The target is an HPt domain-containing protein from Rhodobacterales, and the sequence used here may be just one domain of it. HPt domains are small helical bundles known for relaying phosphoryl groups in signalling pathways.

Target sequence: MSGLQLSSSALIRLRAGFLRVHVERHDRMEEILAAARAGEASSDDLSEAQTILHRIAGAAGSLGLAPLGDAARETELVFIAVLEDGQGEVQECITALDWFLGLSLDYCDAA

The binder is a nanobody, numbered sequentially along its chain rather than by an antibody scheme.

Starting nanobody: DVQLQASGGGSVQAGGSLRLSCVASQNIIDFPLLGWYRQVPGSQRERVALIFSSRIDYAGSVEGRFTISRDNAKNSIYLQMNNLKPEDSAVYYCRAFRGSAYWGQGTQVTVSS

Predicted structure:
């Protein structure tokens, strides 16, 4: 089966669906950030944030949301370095996530 | 590959000031994370200050006394250290991250009472 090009209306629907889910993703990552600042985030919490960032980074650019996707990718790379490679401290993840969520909030009102 | 060259260390009496500099061999505008760490012999490196884009973070022991900054045109990051204390004595390392972590050579800071 050959690949299909997305129509303009299909792209608009996919972007709208993405932005609807984005609010829930944003809110969950805010909870993780707050827990991490309090010293209460589990490794599973931080891995969840990494997974959410990966999904945003993978999808946002093709939906016309490149600034959000690029920010998610930069933040995800810090999480990978700290959590998977042992290079740095969790505070680097906290600082990067705080920055990301400042930008991400702009996309929560677009719905 | 990125080379980082730290300088500006030295000896100073308690209450004094020093300014550390770190020059990168490539444009630092593309680095999402820049910072300073320090290490006392026999201990792990510890965070002093970080920049991630528009966010700055300081270790509690230095907040209010140290200021991190960057100058993209000079490919440099700085650490202004005021009101220095003997417990600030350490080797200071600059750090950069872009996909991989990079560390500078250390510069010694010695604060005498």
């Amino acid at each position: 089966m050959s690949g299909l090009q997305l129509s303009s209306s299909a792209l608009i629907r996919l972007r709208a669906g993405f932005l609807r889910v984005h609010v829930e993703r944003h809110d969950r990552m805010e909870e993780i950030l707050a827990a991490a600042r309090a010293g209460e985030a589990s490794s599973d919490d931080l891995s969840e944030a990494q997974t959410i960032l990966h999904r945003i980074a993978g999808a946002a650019g093709s939906l016309g949301l490149a600034p959000l996707g690029d920010a998610a990718r930069e933040t995800e790379l810090v999480f990978i370095a700290v959590l998977e490679d042992g290079q740095g401290e969790v505070q680097e993840c906290i600082t990067a996530l705080d920055w990301f969520l400042g930008l991400s909030l702009d996309y929560c009102d677009a719905a | 590959d990125v080379q980082l060259q730290a300088s500006g260390g030295g000896s100073v009496q308690a209450g004094g000031s020093l300014r550390l500099s770190c020059v990168a061999s490539q444009n630092i505008i593309d680095f999402p994370l820049l910072g300073w760490y320090r290490q006392v012999p026999g201990s792990q490196r510890e965070r002093v200050a970080l920049i991630f884009s528009s966010r700055i973070d300081y270790a509690g022991s230095v907040e209010g006394r140290f200021t991190i900054s960057r100058d993209n045109a000079k490919n440099s990051i700085y650490l202004q250290m005021n009101n220095l204390k003997p417990e600030d004595s350490a080797v200071y390392y600059c750090r950069a991250f872009r996909g991989s972590a990079y560390w500078g050579q250390g510069t010694q800071v010695t604060v005498s009472s």

The site spans two helical stretches of the target, Glu74 to Ala81 and Gln91 to Gly102, and the loop between them that holds Gln87, Gly88 and Glu89. It mixes nonpolar side chains, such as Leu77, Val78 and Trp99, with acidic ones, such as Glu89, Glu92 and Asp98. Every structure and outcome below reflects how a predictive model sees the interface, and none comes from an experiment.

In the starting design, the nanobody's Phe52 and Phe97 cover much of the nonpolar surface, while its Arg47, Arg55 and Arg95 form salt bridges with the target's Glu89, Asp98 and Glu92, respectively. This design is the current lead as we begin, and each candidate is built from, and compared with, the lead of the moment.

The first candidate, F97Y, ranks lower than the starting design. The binder's Phe97, in CDR3, rests against the target's Leu77, Val78 and Ala81, whereas the tyrosine variant cannot be placed on the target with confidence. Tyrosine adds only a hydroxyl, but that group lengthens the side chain and needs a hydrogen-bond partner, which these nonpolar side chains cannot supply. Either could explain the result.

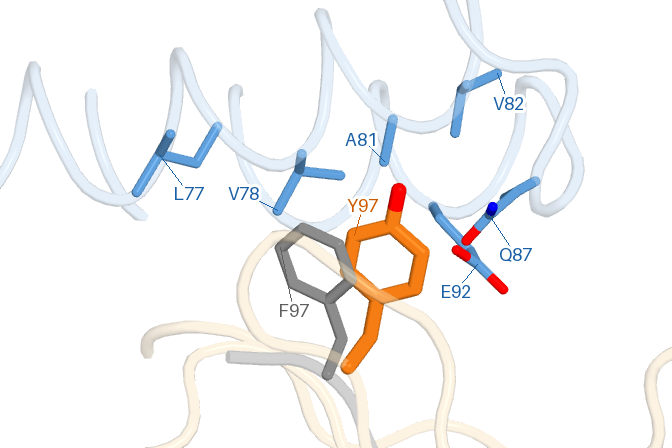
F97Y laid onto the earlier design's pose near target Leu77, Val78 and Ala81, with the old side chain gray, the new one orange and the target's residues blue. Throughout, dashed lines are the polar contacts of just the one model drawn; the text follows the consensus of the predictions, so the two can differ.

The pair I56T/G99S also underperforms in silico. Neither Ile56 in CDR2 nor Gly99 in CDR3 has a steady contact with the target in the current lead, yet the variant has no reliable docking arrangement. The contacts offer no explanation, and this candidate cannot separate the two mutations.

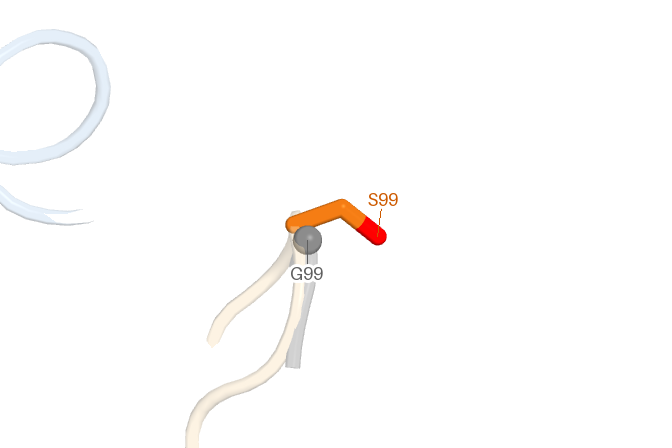
G99S laid onto the earlier design's pose, with no target residue close enough to be drawn.

With F97M, the nanobody is predicted to bind more tightly. Methionine keeps the contacts with the target's Val78 and Ala81 and gives up Leu77, while the binder's Leu33, in CDR1, now reaches Val78 too. A flexible nonpolar chain may let its neighbours settle around Val78 more easily than a rigid ring does. This candidate becomes the current lead.

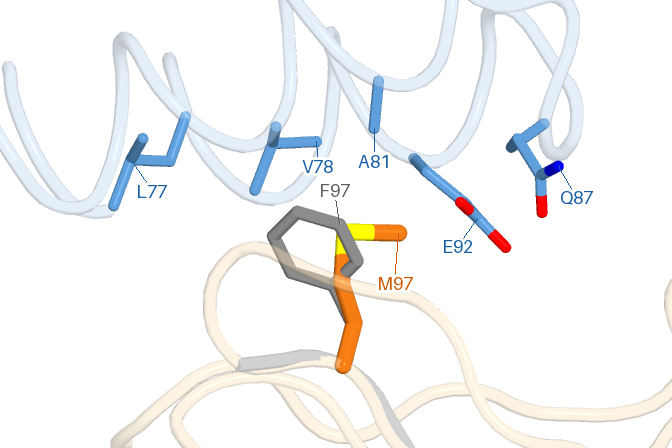
F97M beside the target's Leu77, Val78 and Ala81.

G99S, made alone on the Met97 design, ranks far worse. The binder's Gly99 only grazes the target's Leu77 and Ala81, and with serine there the model finds no convincing complex. Glycine permits backbone angles and close approaches that other residues resist, so it may be shaping CDR3 or leaving needed room. A residue can matter even when it makes little contact.

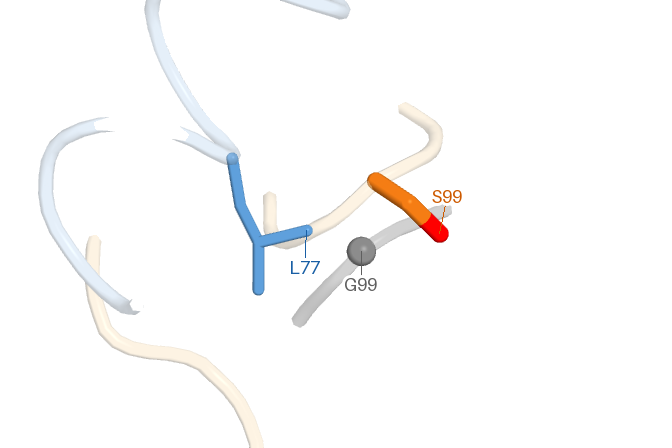
G99S next to the target's Leu77.

The combination D57N/A101I is predicted to be very harmful. In the current lead, Asp57 of CDR2 hydrogen-bonds to the target's Gln91, and Ala101 of CDR3 lies against its Gln87. The variant's placement is too uncertain to show what becomes of either contact. Asparagine removes a charge and changes the hydrogen-bonding pattern, while isoleucine adds bulk beside the target's loop, and either or both could be responsible.

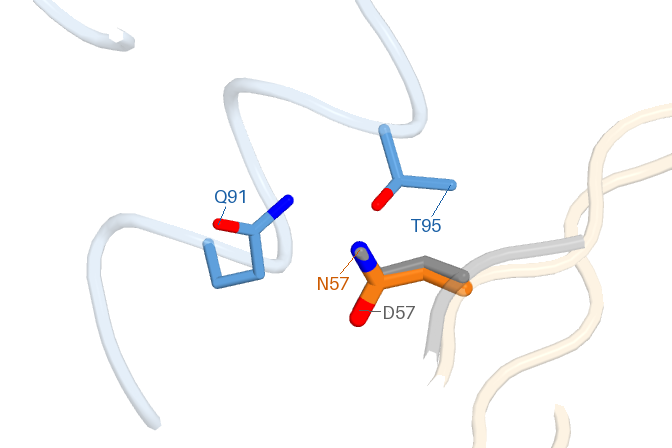
D57N with the target's Gln91 and Thr95.

For L50V, the prediction is much weaker binding. The binder's Leu50, in CDR2, leans on the target's Glu92, and the valine variant loses any dependable pose. Even a glutamate has a nonpolar stem that leucine can cover. Valine is shorter and branches closer to the backbone, so it may fall short of that surface.

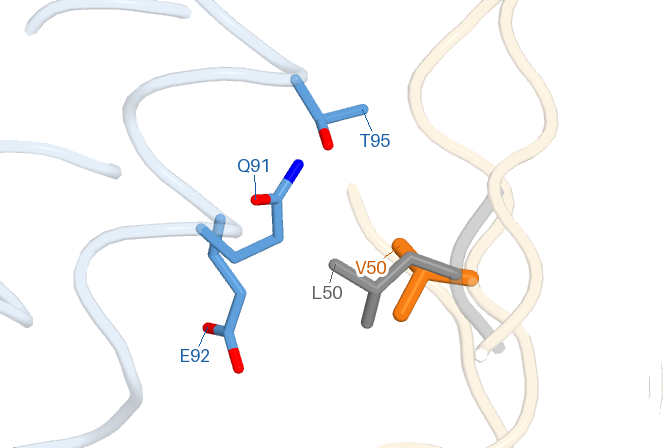
L50V near the target's Gln91, Glu92 and Thr95.

S54D/M97V outperforms the current lead in silico by a wide margin. In CDR2, Ser54 only brushes the target's Trp99, whereas Asp54 forms a hydrogen bond with it. In CDR3, Val97 retains Val78 and lets go of Ala81. Elsewhere, the binder's Pro32 comes to rest on the target's Glu74 and Leu77, and its Leu50 reaches Thr95, although its Asp57 parts from Gln91.

Aspartate is a good acceptor for a tryptophan's ring NH, and a compact valine may let CDR1 draw closer to the helix. Neither mutation is tested alone, so the credit stays with the pair, and both are carried forward.

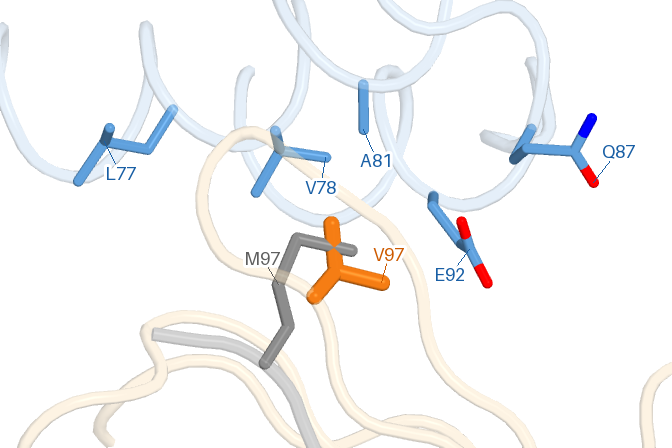
M97V among the target's Leu77, Val78 and Ala81.

Adding A101G is predicted to be helpful. The binder's Ala101 contacts the target's Gln87, while Gly101 merely skims Ala81. The gains appear elsewhere: the binder's Asp57 recovers its hydrogen bond and packing with Gln91, and its Arg95 settles against Glu92. In exchange, Leu50 leaves the target's Thr95 and Asp54 loses its bond to Trp99. Removing a methyl group may let the whole nanobody seat itself a little differently. The current lead now carries Asp54, Val97 and Gly101.

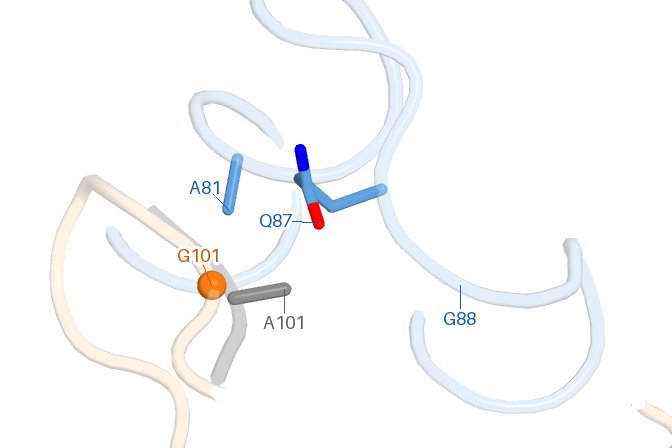
A101G near the target's Ala81, Gln87 and Gly88.

L50R ranks far lower. The binder's Leu50 sits against the target's Gln91 and Glu92, but the arginine variant docks in a different way, with Arg50 touching Leu105 and forming salt bridges with Asp106 and Asp109. Those new bridges belong to another pose and do not strengthen the original interface. Together with the valine result, this suggests that the position needs both leucine's reach and its nonpolar character.

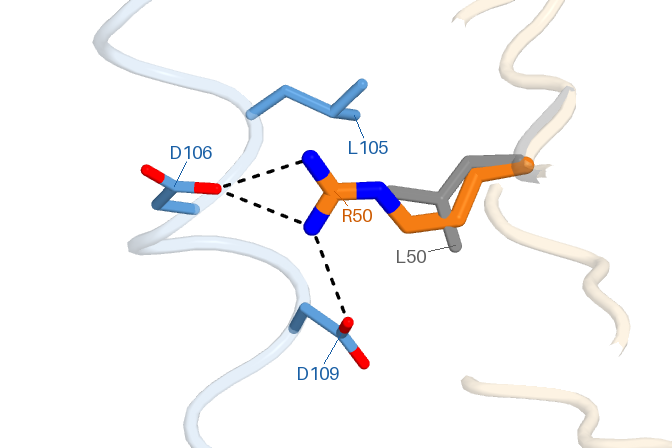
L50R with the target's Leu105, Asp106 and Asp109, the old binder laid onto the new pose.

R95H is predicted to be harmless, ranking about level with the current lead. Arg95, in the binder's CDR3, lies along the target's Glu92 and forms a salt bridge with it, and histidine substitutes a hydrogen bond to the same residue. A polar link to Glu92 seems to be enough, even without a full positive charge. With no gain to show, the lead keeps its arginine.

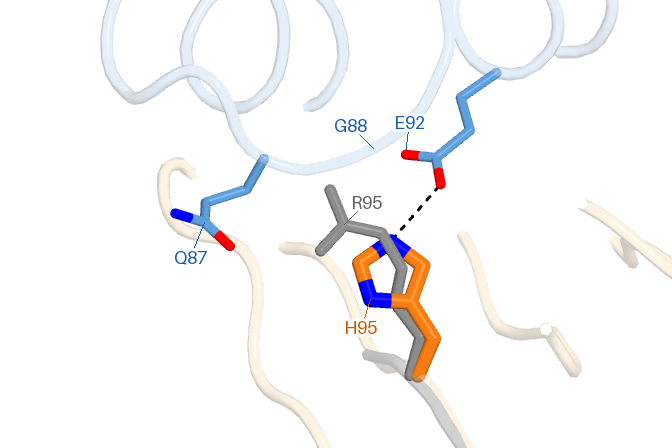
R95H near the target's Gln87, Gly88 and Glu92.

The G101N candidate is predicted to bind much more weakly. Where the binder's Gly101 makes only glancing contact with the target's Ala81, asparagine leaves the model unsure how the proteins meet. Glycine outranks both alanine and asparagine here, which suggests little room beside the target's loop or a need for glycine's backbone freedom.

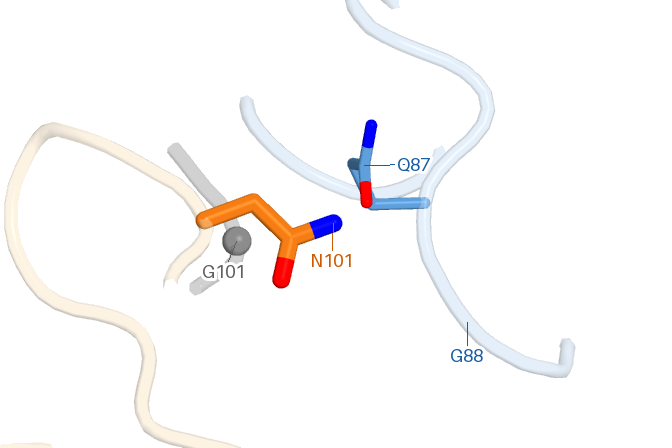
G101N laid onto the earlier design's pose, near the target's Gln87 and Gly88.

In CDR1, P32I underperforms badly in silico. Isoleucine keeps proline's contacts with the target's Glu74 and Leu77 and even adds Val78. Across the interface, however, the binder's Leu50 loses touch with Gln91, and the hydrogen bonds from its Ser53 to Trp99 and its Asp57 to Gln91 disappear. The larger side chain, or the loss of proline's rigidity, may shift the nanobody enough to loosen CDR2. A local gain has to be weighed against the whole interface.

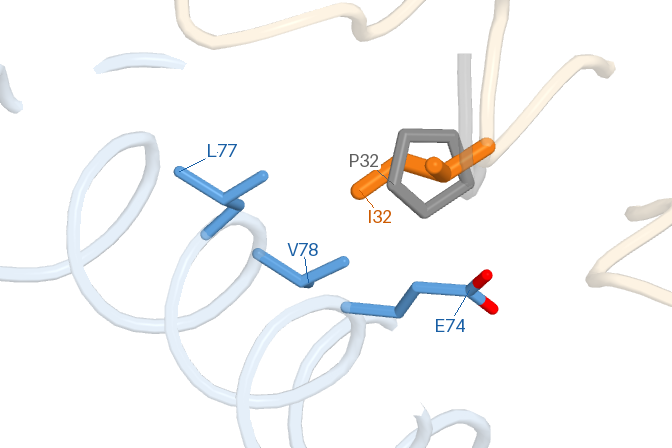
P32I against the target's Glu74, Leu77 and Val78.

R95G ranks much worse than the current lead. Glycine removes the side chain that gives the binder's Arg95 its packing and salt bridge with the target's Glu92, and no trustworthy pose remains. Since histidine is tolerated, the likely problem is leaving Glu92 without a partner at this position, perhaps along with a cavity or a floppier base for CDR3.

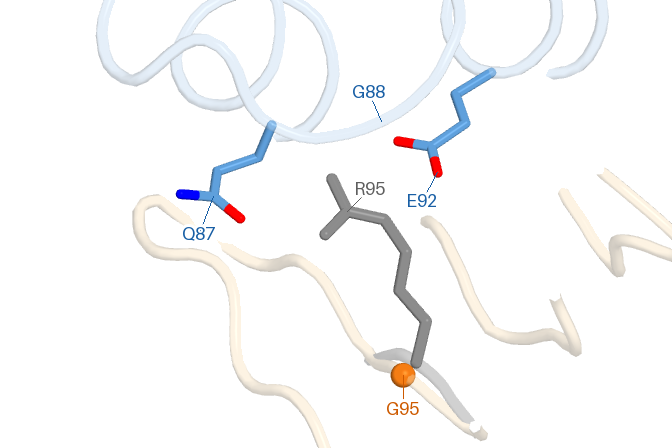
R95G laid onto the earlier design's pose, near the target's Gln87, Gly88 and Glu92.

Weaker binding is predicted for R55Y. The binder's Arg55, in CDR2, forms a salt bridge with the target's Asp98 and lies against Trp99. Tyrosine keeps the Trp99 contact, adds Thr95 and trades the salt bridge for a hydrogen bond. The binder's Asp54 regains its bond to Trp99, but Ser53 loses its own, and Leu50 and Asp57 no longer nestle against the target's Gln91. Arginine probably suits this spot because it offers both a charge for the aspartate and a flat face for the tryptophan.

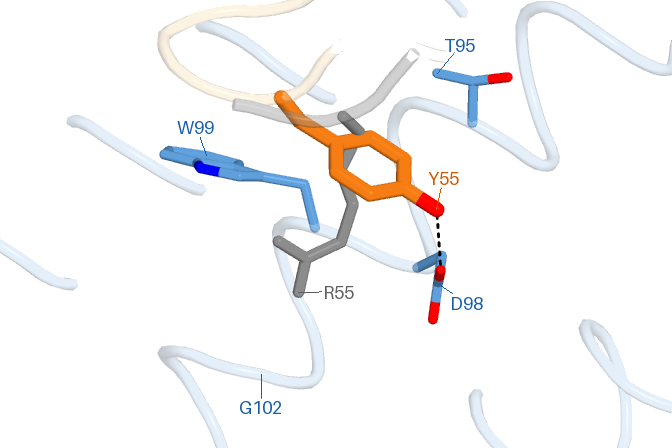
R55Y beside the target's Thr95, Asp98 and Trp99.

P32N is predicted to do considerable harm. The binder's Pro32 fits against the target's Glu74 and Leu77, whereas the asparagine variant has no well-defined position on the target. A polar amide is a poor match for leucine, but nonpolar isoleucine also fares badly here. Proline's compact ring or its hold on the CDR1 backbone is therefore the likelier requirement.

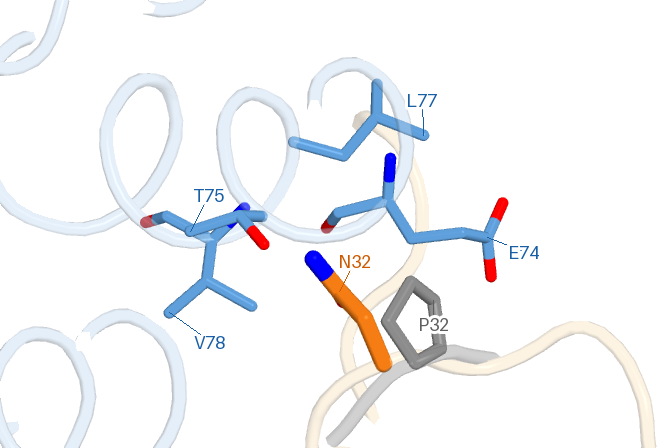
P32N laid onto the earlier design's pose, near the target's Glu74, Leu77 and Val78.

With R98V, the design ranks lower. Arg98, in the binder's CDR3, rests on the target's Leu77, which valine hardly reaches. Arginine's long hydrocarbon stem can serve as a packing surface, so a more hydrophobic but shorter residue may actually cover less of the target.

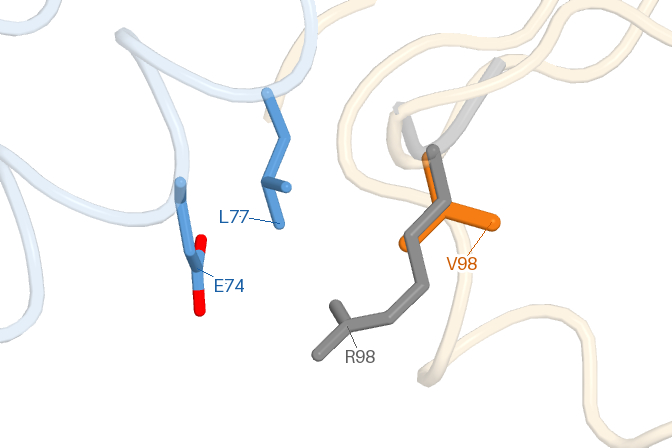
R98V near the target's Glu74 and Leu77.

The best design overall carries S54D/F97V/A101G relative to the start. It ranks far higher than the starting nanobody, and its interface is predicted with confidence.

Final nanobody: DVQLQASGGGSVQAGGSLRLSCVASQNIIDFPLLGWYRQVPGSQRERVALIFSDRIDYAGSVEGRFTISRDNAKNSIYLQMNNLKPEDSAVYYCRAVRGSGYWGQGTQVTVSS

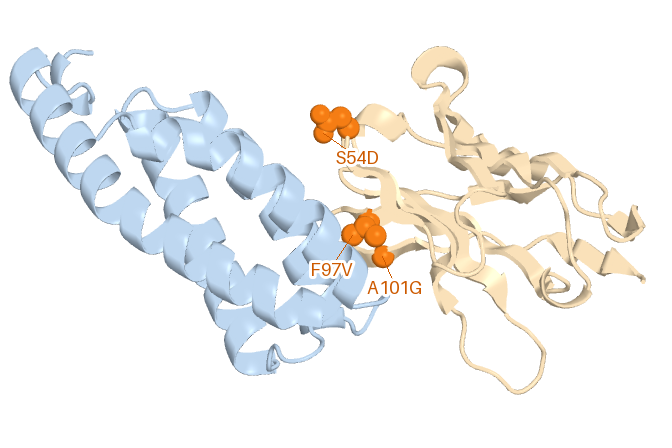
The whole final complex, with the target pale blue, the binder pale orange and the side chains that differ from the start shown as orange spheres.

The predictions favor a binder that covers the target's Leu77 and Val78 with closely fitted side chains. The nanobody does this with proline at 32, the long stem of Arg98 and a nonpolar residue at 97, where methionine beats phenylalanine and valine does better still when accompanied by Asp54. Leu33 and Phe52 also cover Val78, with Phe52 extending to Trp99, though neither is varied here.

Around that patch, the modelled interface gives the target's polar residues matching partners. Glu92 takes arginine or histidine at binder position 95, Asp98 pairs with Arg55, and Gln91 bonds with Asp57, while Leu50 lies against Gln91 and Glu92. The binder's Ser53 hydrogen-bonds to Trp99, and its untested framework residues Tyr37, Arg47 and Trp103 engage the loop at Glu89 and Gln87.

The predictions also favor glycine at binder positions 99 and 101, the former making a backbone hydrogen bond with the target's Leu77 in the final design. They argue against side chains at those two positions, tyrosine at 55 or 97, valine at 50 or 98, arginine at 50, glycine at 95 and isoleucine or asparagine at 32. Above all, they discourage gaining a local contact at the cost of CDR2's hold on the target's Gln91 and Trp99.